# Designing a helical minibinder against Giardia dolichol-phosphate mannosyltransferase

A tryptophan, with a second tryptophan right beside it in the sequence, is the landmark of this site on dolichol-phosphate mannosyltransferase subunit 1 from Giardia intestinalis. The surrounding surface is helical and largely hydrophobic, with histidines and arginines at its edges. All structures and binding effects described here come from computation, and none has been measured.

Target sequence: MIYIILATYHEEDNIGAVIFHLARTLKDIFFLIVDDSEDNKTYDSMLQAFTALRSSNYKYIHRGHKYGLGTAYRCAMEELSLLTNHDNVESDDMVVILDADLSHDPCDIARLAMHMHKTGADIVVGSRYRNGGSVSGWPHRRIIISSTANFIAQTILGLQVTDCTSSMRVYRLAAIMSIISQTVSTGFSIQLELISLAVARGYQVSEVPIHFSERINGSSSLSHKEIYRFIMLIAHLWWKQRLVEAHKTLCGQ

Starting design, a minibinder of 66 residues: DEEIKEEMRRAIRALEAAERFIEREAKEYEKNANEEEKREIRELERDIREIINELKRFFREALRKA

A model of the two together, with the target as the first chain:
């Protein structure tokens, strides 16, 4: 079974296309949709898509307020724990996460899932920066911000991934179940936090190149406060990682 | 623990490497930038350096508490 998590906020124009592309590309899928939209427009579009597919393989959770991406992930994973009977920590099932805005090509998920199967990786990240990956529609300052953030995270945390912040990922169900409850990020920083926790737990993280396309006028420039919080999270994760490593050394591994 | 203190010192050195990294990246993108873009890149480098310095202070404070 492949569980697909979509965290949405006013995605009525995109969610149908995302659902259709994934349903045509993948088999044995179930959607968990956590919608923070205040209205029902995203719900209506989702329902039209599933009606047209003649599918009821979804769970919709309406929160009605923007609580942050990290909280949406935890909400979805809590519901998934109930659906999987709590005992499937050793399952070969997959959890797929991607943005619902078509900035990523949903068809790349099949490549990520195949890569996990072939390599035995516990997490596969769609990388914009690995050879063969790319980004279009970014000004120079946006590229510099992203590359510098990844450099700091990689260097401080000792991560062997080229893209610590990509939202397009495939997780083994057991892997994300074991780490999600230890996350504290409420926002986008959840992406880095999950990779850092996975590596600290000894999970294998691998990458597949993807293309990311900036959709619109890129109006969300990162504020100084948001950049500050992200970099301070790196310090927090460093501290947690060192405590875990010190414990392993004292216990003989 | 002295091992933990050494790891904190390594993190500070990694942050110093990050300062050199952003300097090199900024110079690379300035090569093909117009004057407005150059100004934006320099402002961005300054902002990121300030945040790196705050993070270095964070690790130095943690080192003092250890």
């Amino acid at each position: 079974m492949i569980y697909i998590i979509l965290a949405t906020y006013h995605e009525e124009d995109n969610i149908g296309a995302v659902i259709f592309h994934l349903a045509r590309t993948l088999k044995d899928i179930f959607f968990l949709i956590v919608d923070d939209s205040e209205d029902n427009k995203t719900y209506d579009s989702m329902l039209q898509a599933f009606t047209a597919l003649r599918s009821s393989n979804y769970k919709y959770i309406h929160r009605g307020h923007k609580y942050g991406l990290g909280t949406a992930y935890r909400c979805a994973m809590e519901e998934l724990s109930l659906l999987t009977n709590h005992d499937n920590v050793e399952s070969d099932d997959m959890v797929v996460i991607l943005d619902a805005d078509l900035s990523h090509d949903p068809c790349d998920i099949a490549r990520l899932a195949m890569h996990m199967h072939k390599t035995g990786a516990d997490i596969v990240v769609g990388s914009r920066y690995r050879n063969g990956g790319s980004v279009s529609g970014w000004p120079h300052r946006r590229i510099i911000i992203s590359s510098t953030a990844n450099f700091i995270a990689q260097t401080i945390l000792g991560l062997q991934v080229t893209d610590c912040t990509s939202s397009m990922r495939v997780y083994r169900l057991a892997a994300i179940m074991s780490i999600i409850s230890q996350t504290v990020s409420t926002g986008f920083s959840i992406q880095l936090e999950l990779i850092s926790l996975a590596v600290a737990r000894g999970y294998q993280v691998s990458e597949v190149p993807i293309h990311f396309s900036e959709r619109i006028n890129g109006s969300s420039s990162l504020s100084h406060k948001e950049i500050y919080r992200f970099i301070m999270l790196i310090a927090h994760l460093w501290w947690k990682q060192r405590l875990v490593e010190a414990h392993k050394t004292l216990c003989g591994q | 623990d002295e091992e933990i203190k050494e790891e904190m010192r390594r993190a500070i050195r990694a942050l110093e490497a990050a300062e050199r990294f952003i300097e090199r990246e900024a110079k690379e993108y300035e090569k093909n930038a117009n004057e407005e873009e150059k100004r934006e890149i320099r402002e961005l480098e300054r902002d990121i350096r300030e945040i790196i310095n705050e993070l270095k202070r964070f690790f130095r404070e943690a080192l003092r508490k250890a």

The binder lays two helices across the site. Its first helix runs from the target's Trp238 and Arg242, past Phe151, to His140. The second returns from the target's Arg141, past Tyr228, to Trp238. Each trial modifies the best design so far and is compared with it.

## Trial 1: Phe21Leu/Glu37Pro

Phe21Leu/Glu37Pro is predicted to bind worse. In the starting binder, Phe21 on the first helix rests against the target's Ser147, Thr148 and Phe151, while Glu37 on the second only grazes His140. The variant has no reliable modelled placement, so its new contacts are unknown. Leucine gives up a flat ring and proline can disturb a helix, so either could be responsible.

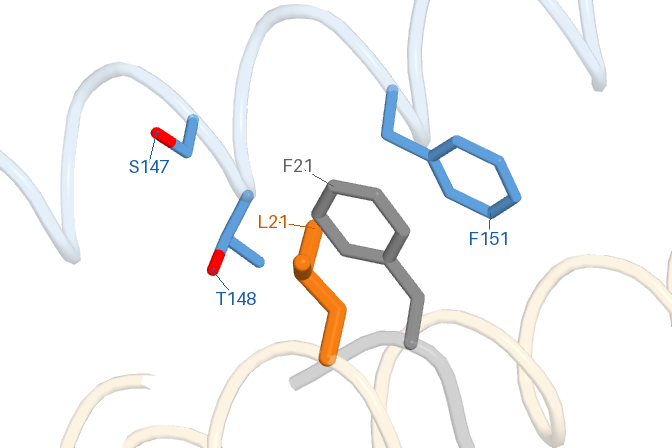
Phe21Leu beside Ser147, Thr148 and Phe151, with the old side chain in gray, the new one in orange and target residues in blue. These views use one predicted model apiece and draw its polar contacts as dashes; the text counts only contacts that most of the models share.

## Trial 2: Ala17Ser

Ala17Ser is predicted to be tolerated, with no clear gain. Ala17, on the first helix, sits just within reach of the target's Phe151, and serine makes fuller contact with that ring. A small polar group seems acceptable at this margin, but the design keeps alanine.

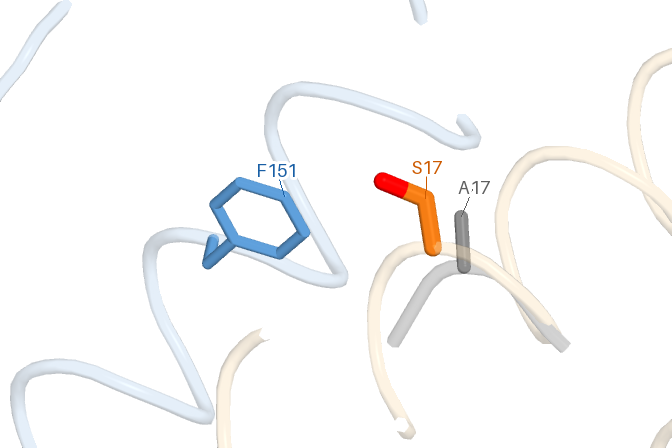
Ala17Ser next to the target's Phe151.

## Trial 3: Glu25Pro

Glu25Pro is expected to reduce affinity. The binder's Glu25 hydrogen bonds to the target's Ser147, and the proline variant cannot be positioned with confidence. Proline removes that bond, but the likelier problem is its missing backbone amide hydrogen, which interrupts the first helix where it crosses the target. The change is dropped.

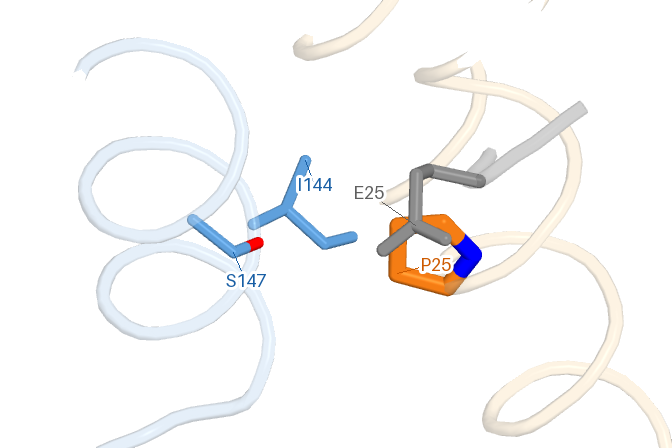
Glu25Pro with the target's Ile144 and Ser147.

## Trial 4: Leu44Gln

The binder is predicted to bind worse with Leu44Gln. Leu44, on the second helix, lies against the target's Arg141, Ile144 and Ile145. No dependable complex emerges for glutamine. Its amide would face a pair of isoleucines that offer no side-chain hydrogen bonds, a plausible cost of putting polarity here. Leucine stays for the next trial.

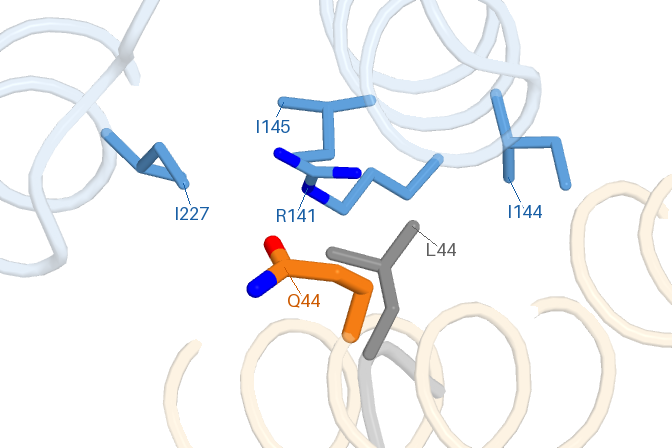
Leu44Gln among the target's Arg141, Ile144, Ile145 and Ile227.

## Trial 5: Glu25Asp/Glu54Ala/Phe59Lys

Together, Glu25Asp/Glu54Ala/Phe59Lys are predicted to be damaging, and the binding arrangement becomes uncertain. Aspartate shortens the side chain that reaches the target's Ser147, alanine removes most of the one lying against Tyr228, and lysine replaces a ring that meets Trp238. Trading aromatic contact for a charge looks costly, but the effects cannot be separated. None is kept.

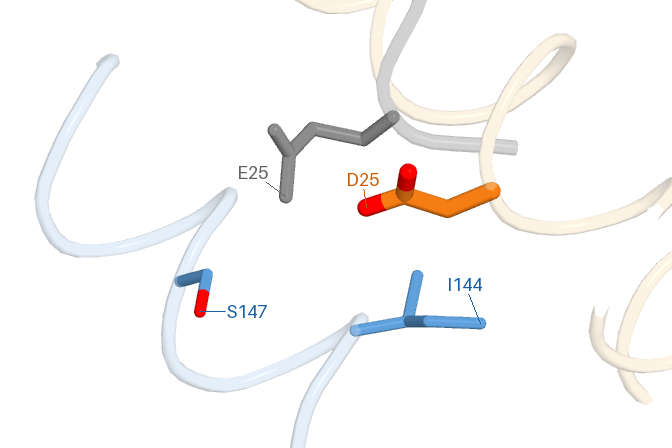
Glu25Asp near the target's Ile144 and Ser147.

## Trial 6: Ala11Thr/Phe21Tyr/Ile51Lys

Ala11Thr/Phe21Tyr/Ile51Lys is expected to reduce affinity. Originally the binder's Ala11 fits against the target's Trp238, Phe21 meets Phe151, and Ile51 nestles among His224, Ile227, Tyr228 and Ile231. The variant yields no trustworthy structure to compare. Lysine in that mostly nonpolar cluster is a reasonable suspect, although the added bulk at 11 or the hydroxyl at 21 may also matter. All are discarded.

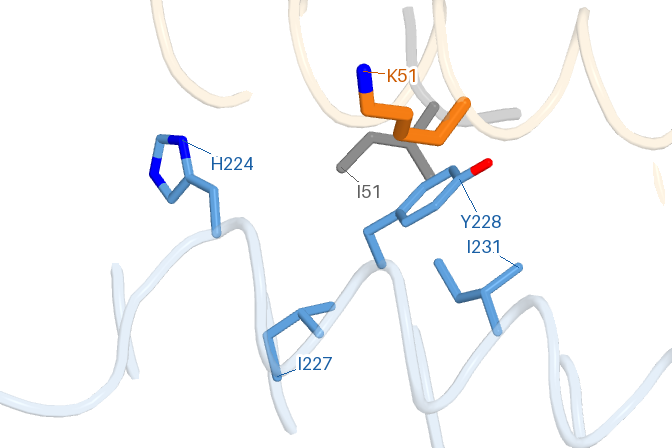
Ile51Lys among the target's His224, Ile227, Tyr228 and Ile231.

## Trial 7: Met8Ala/Glu37Val/Ile51Tyr

Met8Ala/Glu37Val/Ile51Tyr is predicted to bind worse, and its position on the target is unresolved. Alanine cuts back the binder side chain that reaches the target's Trp239, valine replaces a glutamate at the fringe of His140, and tyrosine brings a large ring to the cluster around Ile227. Both replacements of Ile51 occur in weaker predicted binders, which suggests a preference for a compact hydrophobic residue without proving it. The starting design remains the best design so far.

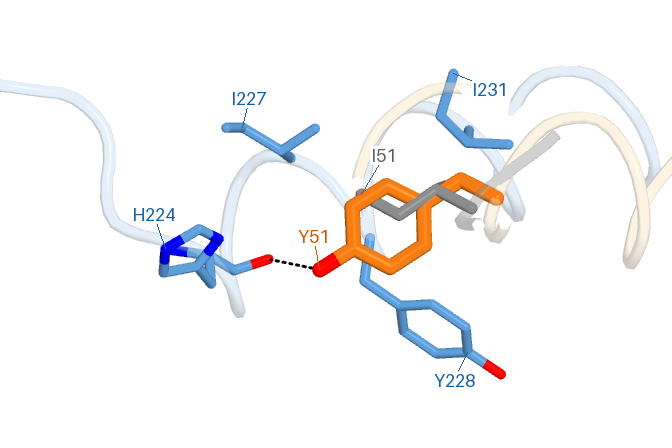
Ile51Tyr with the target's His224, Ile227, Tyr228 and Ile231.

## Trial 8: Phe58Tyr

Phe58Tyr is predicted to bind better. Phe58, on the binder's second helix, has no persistent contact with the target, whereas tyrosine hydrogen bonds to Trp239. The hydroxyl is the only chemical difference and can accept a bond from the indole NH, so this interaction probably explains the gain. Tyr58 is carried forward.

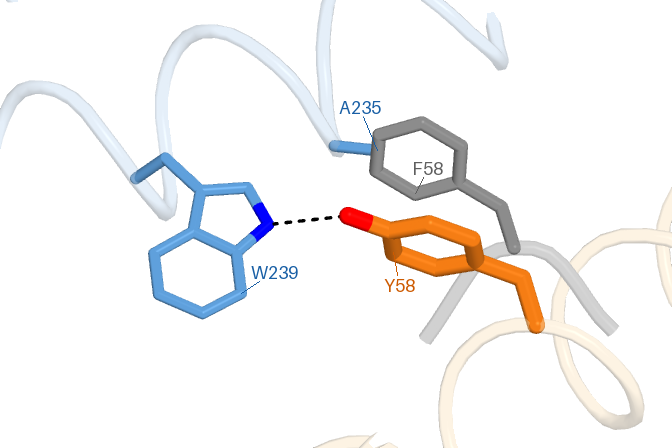
Phe58Tyr beside the target's Ala235 and Trp239.

## Trial 9: Glu25Val/Leu44Ala/Asp47Glu

Glu25Val/Leu44Ala/Asp47Glu is expected to enhance affinity. The binder's Asp47 simply rests against the target's His224, but the longer glutamate hydrogen bonds to it and forms a salt bridge with Arg141. Ala44 retains leucine's contacts with Arg141, Ile144 and Ile145. Val25 gives up the hydrogen bond to Ser147 and only brushes that residue and Ile144.

Elsewhere, the binder's Glu40 gains hydrogen bonds to the backbone of His140 and Arg141, while Ala14 loses touch with Ile156 and Tyr29 with Ile144. The smaller residue at 44 may let the second helix settle closer, though no single change can take the credit. All three are kept. Since neither the bond from 25 nor the bulk at 44 is indispensable, the earlier predicted losses with proline and glutamine more likely reflect helix disruption and misplaced polarity.

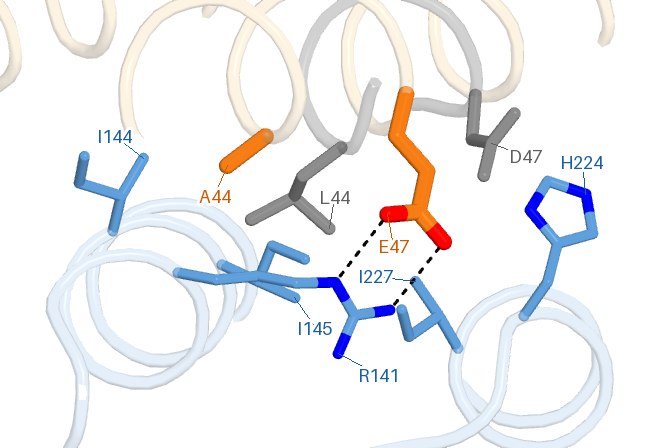
Leu44Ala and Asp47Glu with the target's Arg141, Ile144, Ile145, His224 and Ile227.

## Trial 10: Ile48Met

Ile48Met is predicted to be advantageous. Isoleucine at this second-helix position touches the target's Thr148, and methionine preserves that contact while reaching Ile145. A longer, flexible, unbranched side chain apparently fits this hydrophobic surface more fully. Met48 joins the best design so far.

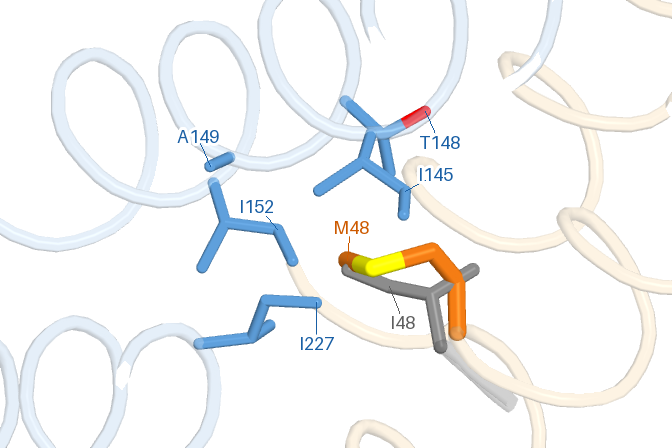
Ile48Met surrounded by the target's Ile145, Thr148, Ala149, Ile152 and Ile227.

## Trial 11: Glu47Arg/Phe59Tyr

Glu47Arg/Phe59Tyr is predicted to bind far worse. The binder's Glu47 pairs with the target's Arg141 and hydrogen bonds to His224. Arginine loses both interactions and brings a positive charge close to Arg141. Glu40 also loses its bond to the Arg141 backbone, and Ala44 separates from Ile144, although Tyr29 regains contact there. Tyr59 meets Trp238 as phenylalanine does, so charge repulsion is the likelier cause. Neither change is adopted.

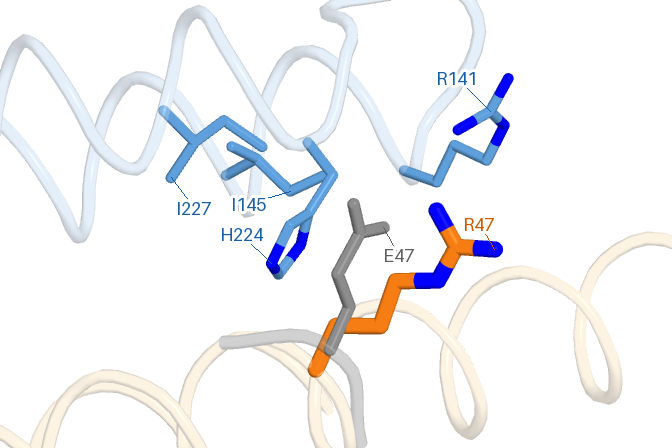
Glu47Arg near the target's Arg141, Ile145, His224 and Ile227.

## Trial 12: Met8Leu/Tyr29Met

Enhanced affinity is expected from Met8Leu/Tyr29Met. At one end of the binder's first helix, Met8 touches the target's Trp238 and Trp239, and leucine retains only Trp238. At the other, Met29 keeps tyrosine's contacts with His140 and Ile143 and adds Ile144, perhaps because a flexible chain follows the isoleucines more closely.

The binder's Leu15, Tyr58 and Phe59 gain contacts with Ile152, Met232 and Ala235, respectively, while Ile22 leaves Ile144 and Glu40 loosens its hold on His140 and Arg141. The benefit may come from this broader adjustment, and both changes are kept.

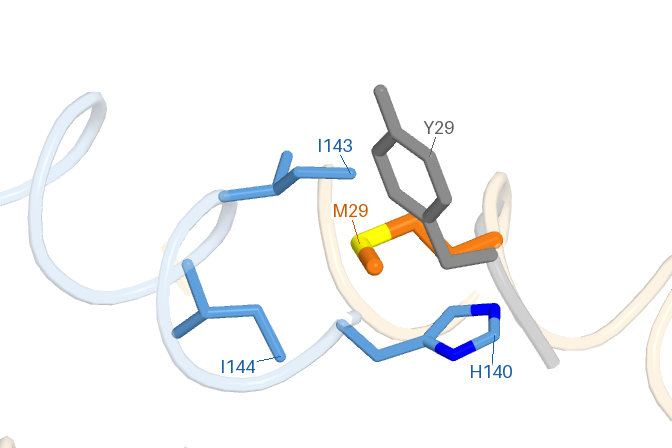
Tyr29Met against the target's His140, Ile143 and Ile144.

## Trial 13: Phe21His

Phe21His leaves predicted binding about the same. Histidine maintains the binder's contact with the target's Phe151, loses the one with Thr148 and hydrogen bonds to Ser147. The polar interaction may offset the smaller hydrophobic surface. Either ring appears acceptable, and Phe21 stays.

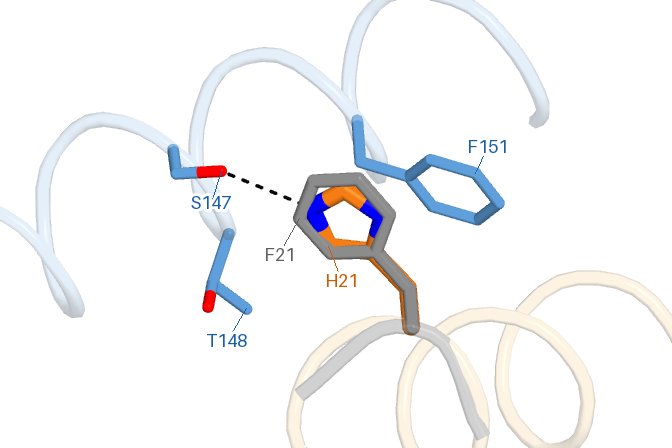
Phe21His beside the target's Ser147, Thr148 and Phe151.

## Trial 14: Ala14Leu/Ile22Asn/Ile41Ser

Ala14Leu/Ile22Asn/Ile41Ser is predicted to bind better. Leu14 extends alanine's contact with the target's Thr155 to include Ile156. Asn22 stays against Thr148, as isoleucine does, and adds a hydrogen bond. Ser41 exchanges isoleucine's contacts with His140 and Ile144 for a hydrogen bond to His140. Unlike the glutamine tried at 44, these polar residues have evident partners, which may explain why they fit.

The binder's Val25 and Ala26 now lie against Ile144, and Glu40 bonds to the His140 backbone, while Leu15 loses Ile152 and Ala17 loses Phe151. The three changes are carried forward as a group, with their separate contributions unknown.

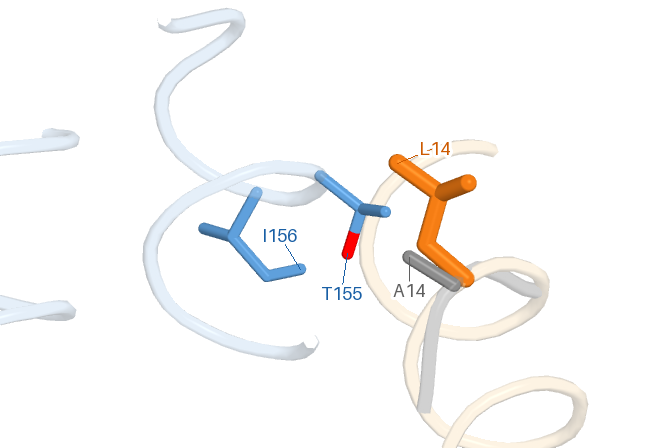
Ala14Leu next to the target's Thr155 and Ile156.

## Trial 15: Glu7Gln/Ser41Gly

Glu7Gln/Ser41Gly is predicted to be tolerated, without improvement. The binder's Glu7 lies against the target's Trp238 and forms a salt bridge with Arg242. Glutamine keeps the tryptophan contact and hydrogen bonds to the arginine instead. Gly41 loses serine's bond to His140 and only skims Ile144. Neither the charge at 7 nor the hydroxyl at 41 seems essential, though their effects could offset each other. Glu7 and Ser41 remain.

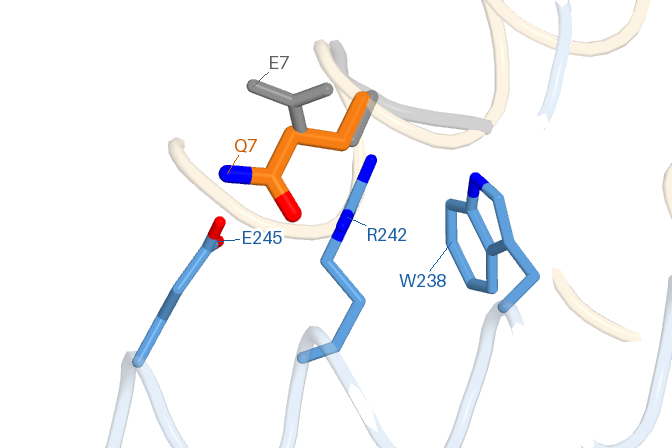
Glu7Gln near the target's Trp238, Arg242 and Glu245.

## The final design

The best design overall comes from trial 14 and carries Met8Leu/Ala14Leu/Ile22Asn/Glu25Val/Tyr29Met/Ile41Ser/Leu44Ala/Asp47Glu/Ile48Met/Phe58Tyr. It is predicted to bind far better than the starting design, and its interface is modelled with confidence.

Final sequence: DEEIKEELRRAIRLLEAAERFNERVAKEMEKNANEEEKRESREAEREMREIINELKRYFREALRKA

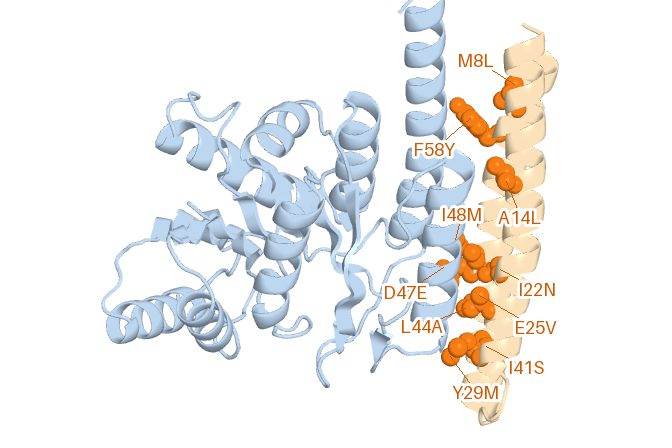
The final complex, with the target in pale blue, the binder in pale orange and side chains that differ from the start as orange spheres.

## What this target wants from a binder

The predictions favor a hydrophobic core bordered by well-matched polar groups. Around the target's tryptophans, the binder uses nonpolar residues at 4, 8, 11 and 59, a tyrosine at 58 to bond with Trp239, and glutamate or glutamine at 7 for Arg242. In the middle, leucines at 14 and 15 cover Ile156, a ring at 21 meets Phe151, and Met48, Ile51 and Leu55 gather around Ile231. Methionine at 48 and tyrosine at 58 have the clearest support, since each was tried alone.

Toward the target's His140 and Arg141, the favored combination has glutamates at binder positions 40 and 47, small residues at 41 and 44, and nonpolar residues at 25 and 29 against Ile144, with Asn22 bonding to nearby Thr148. The predictions argue against proline at 25, glutamine at 44 and, on evidence from combined changes, lysine or tyrosine at 51 and lysine at 59. The steepest predicted loss comes in the variant that places a positive charge at 47, facing the target's Arg141.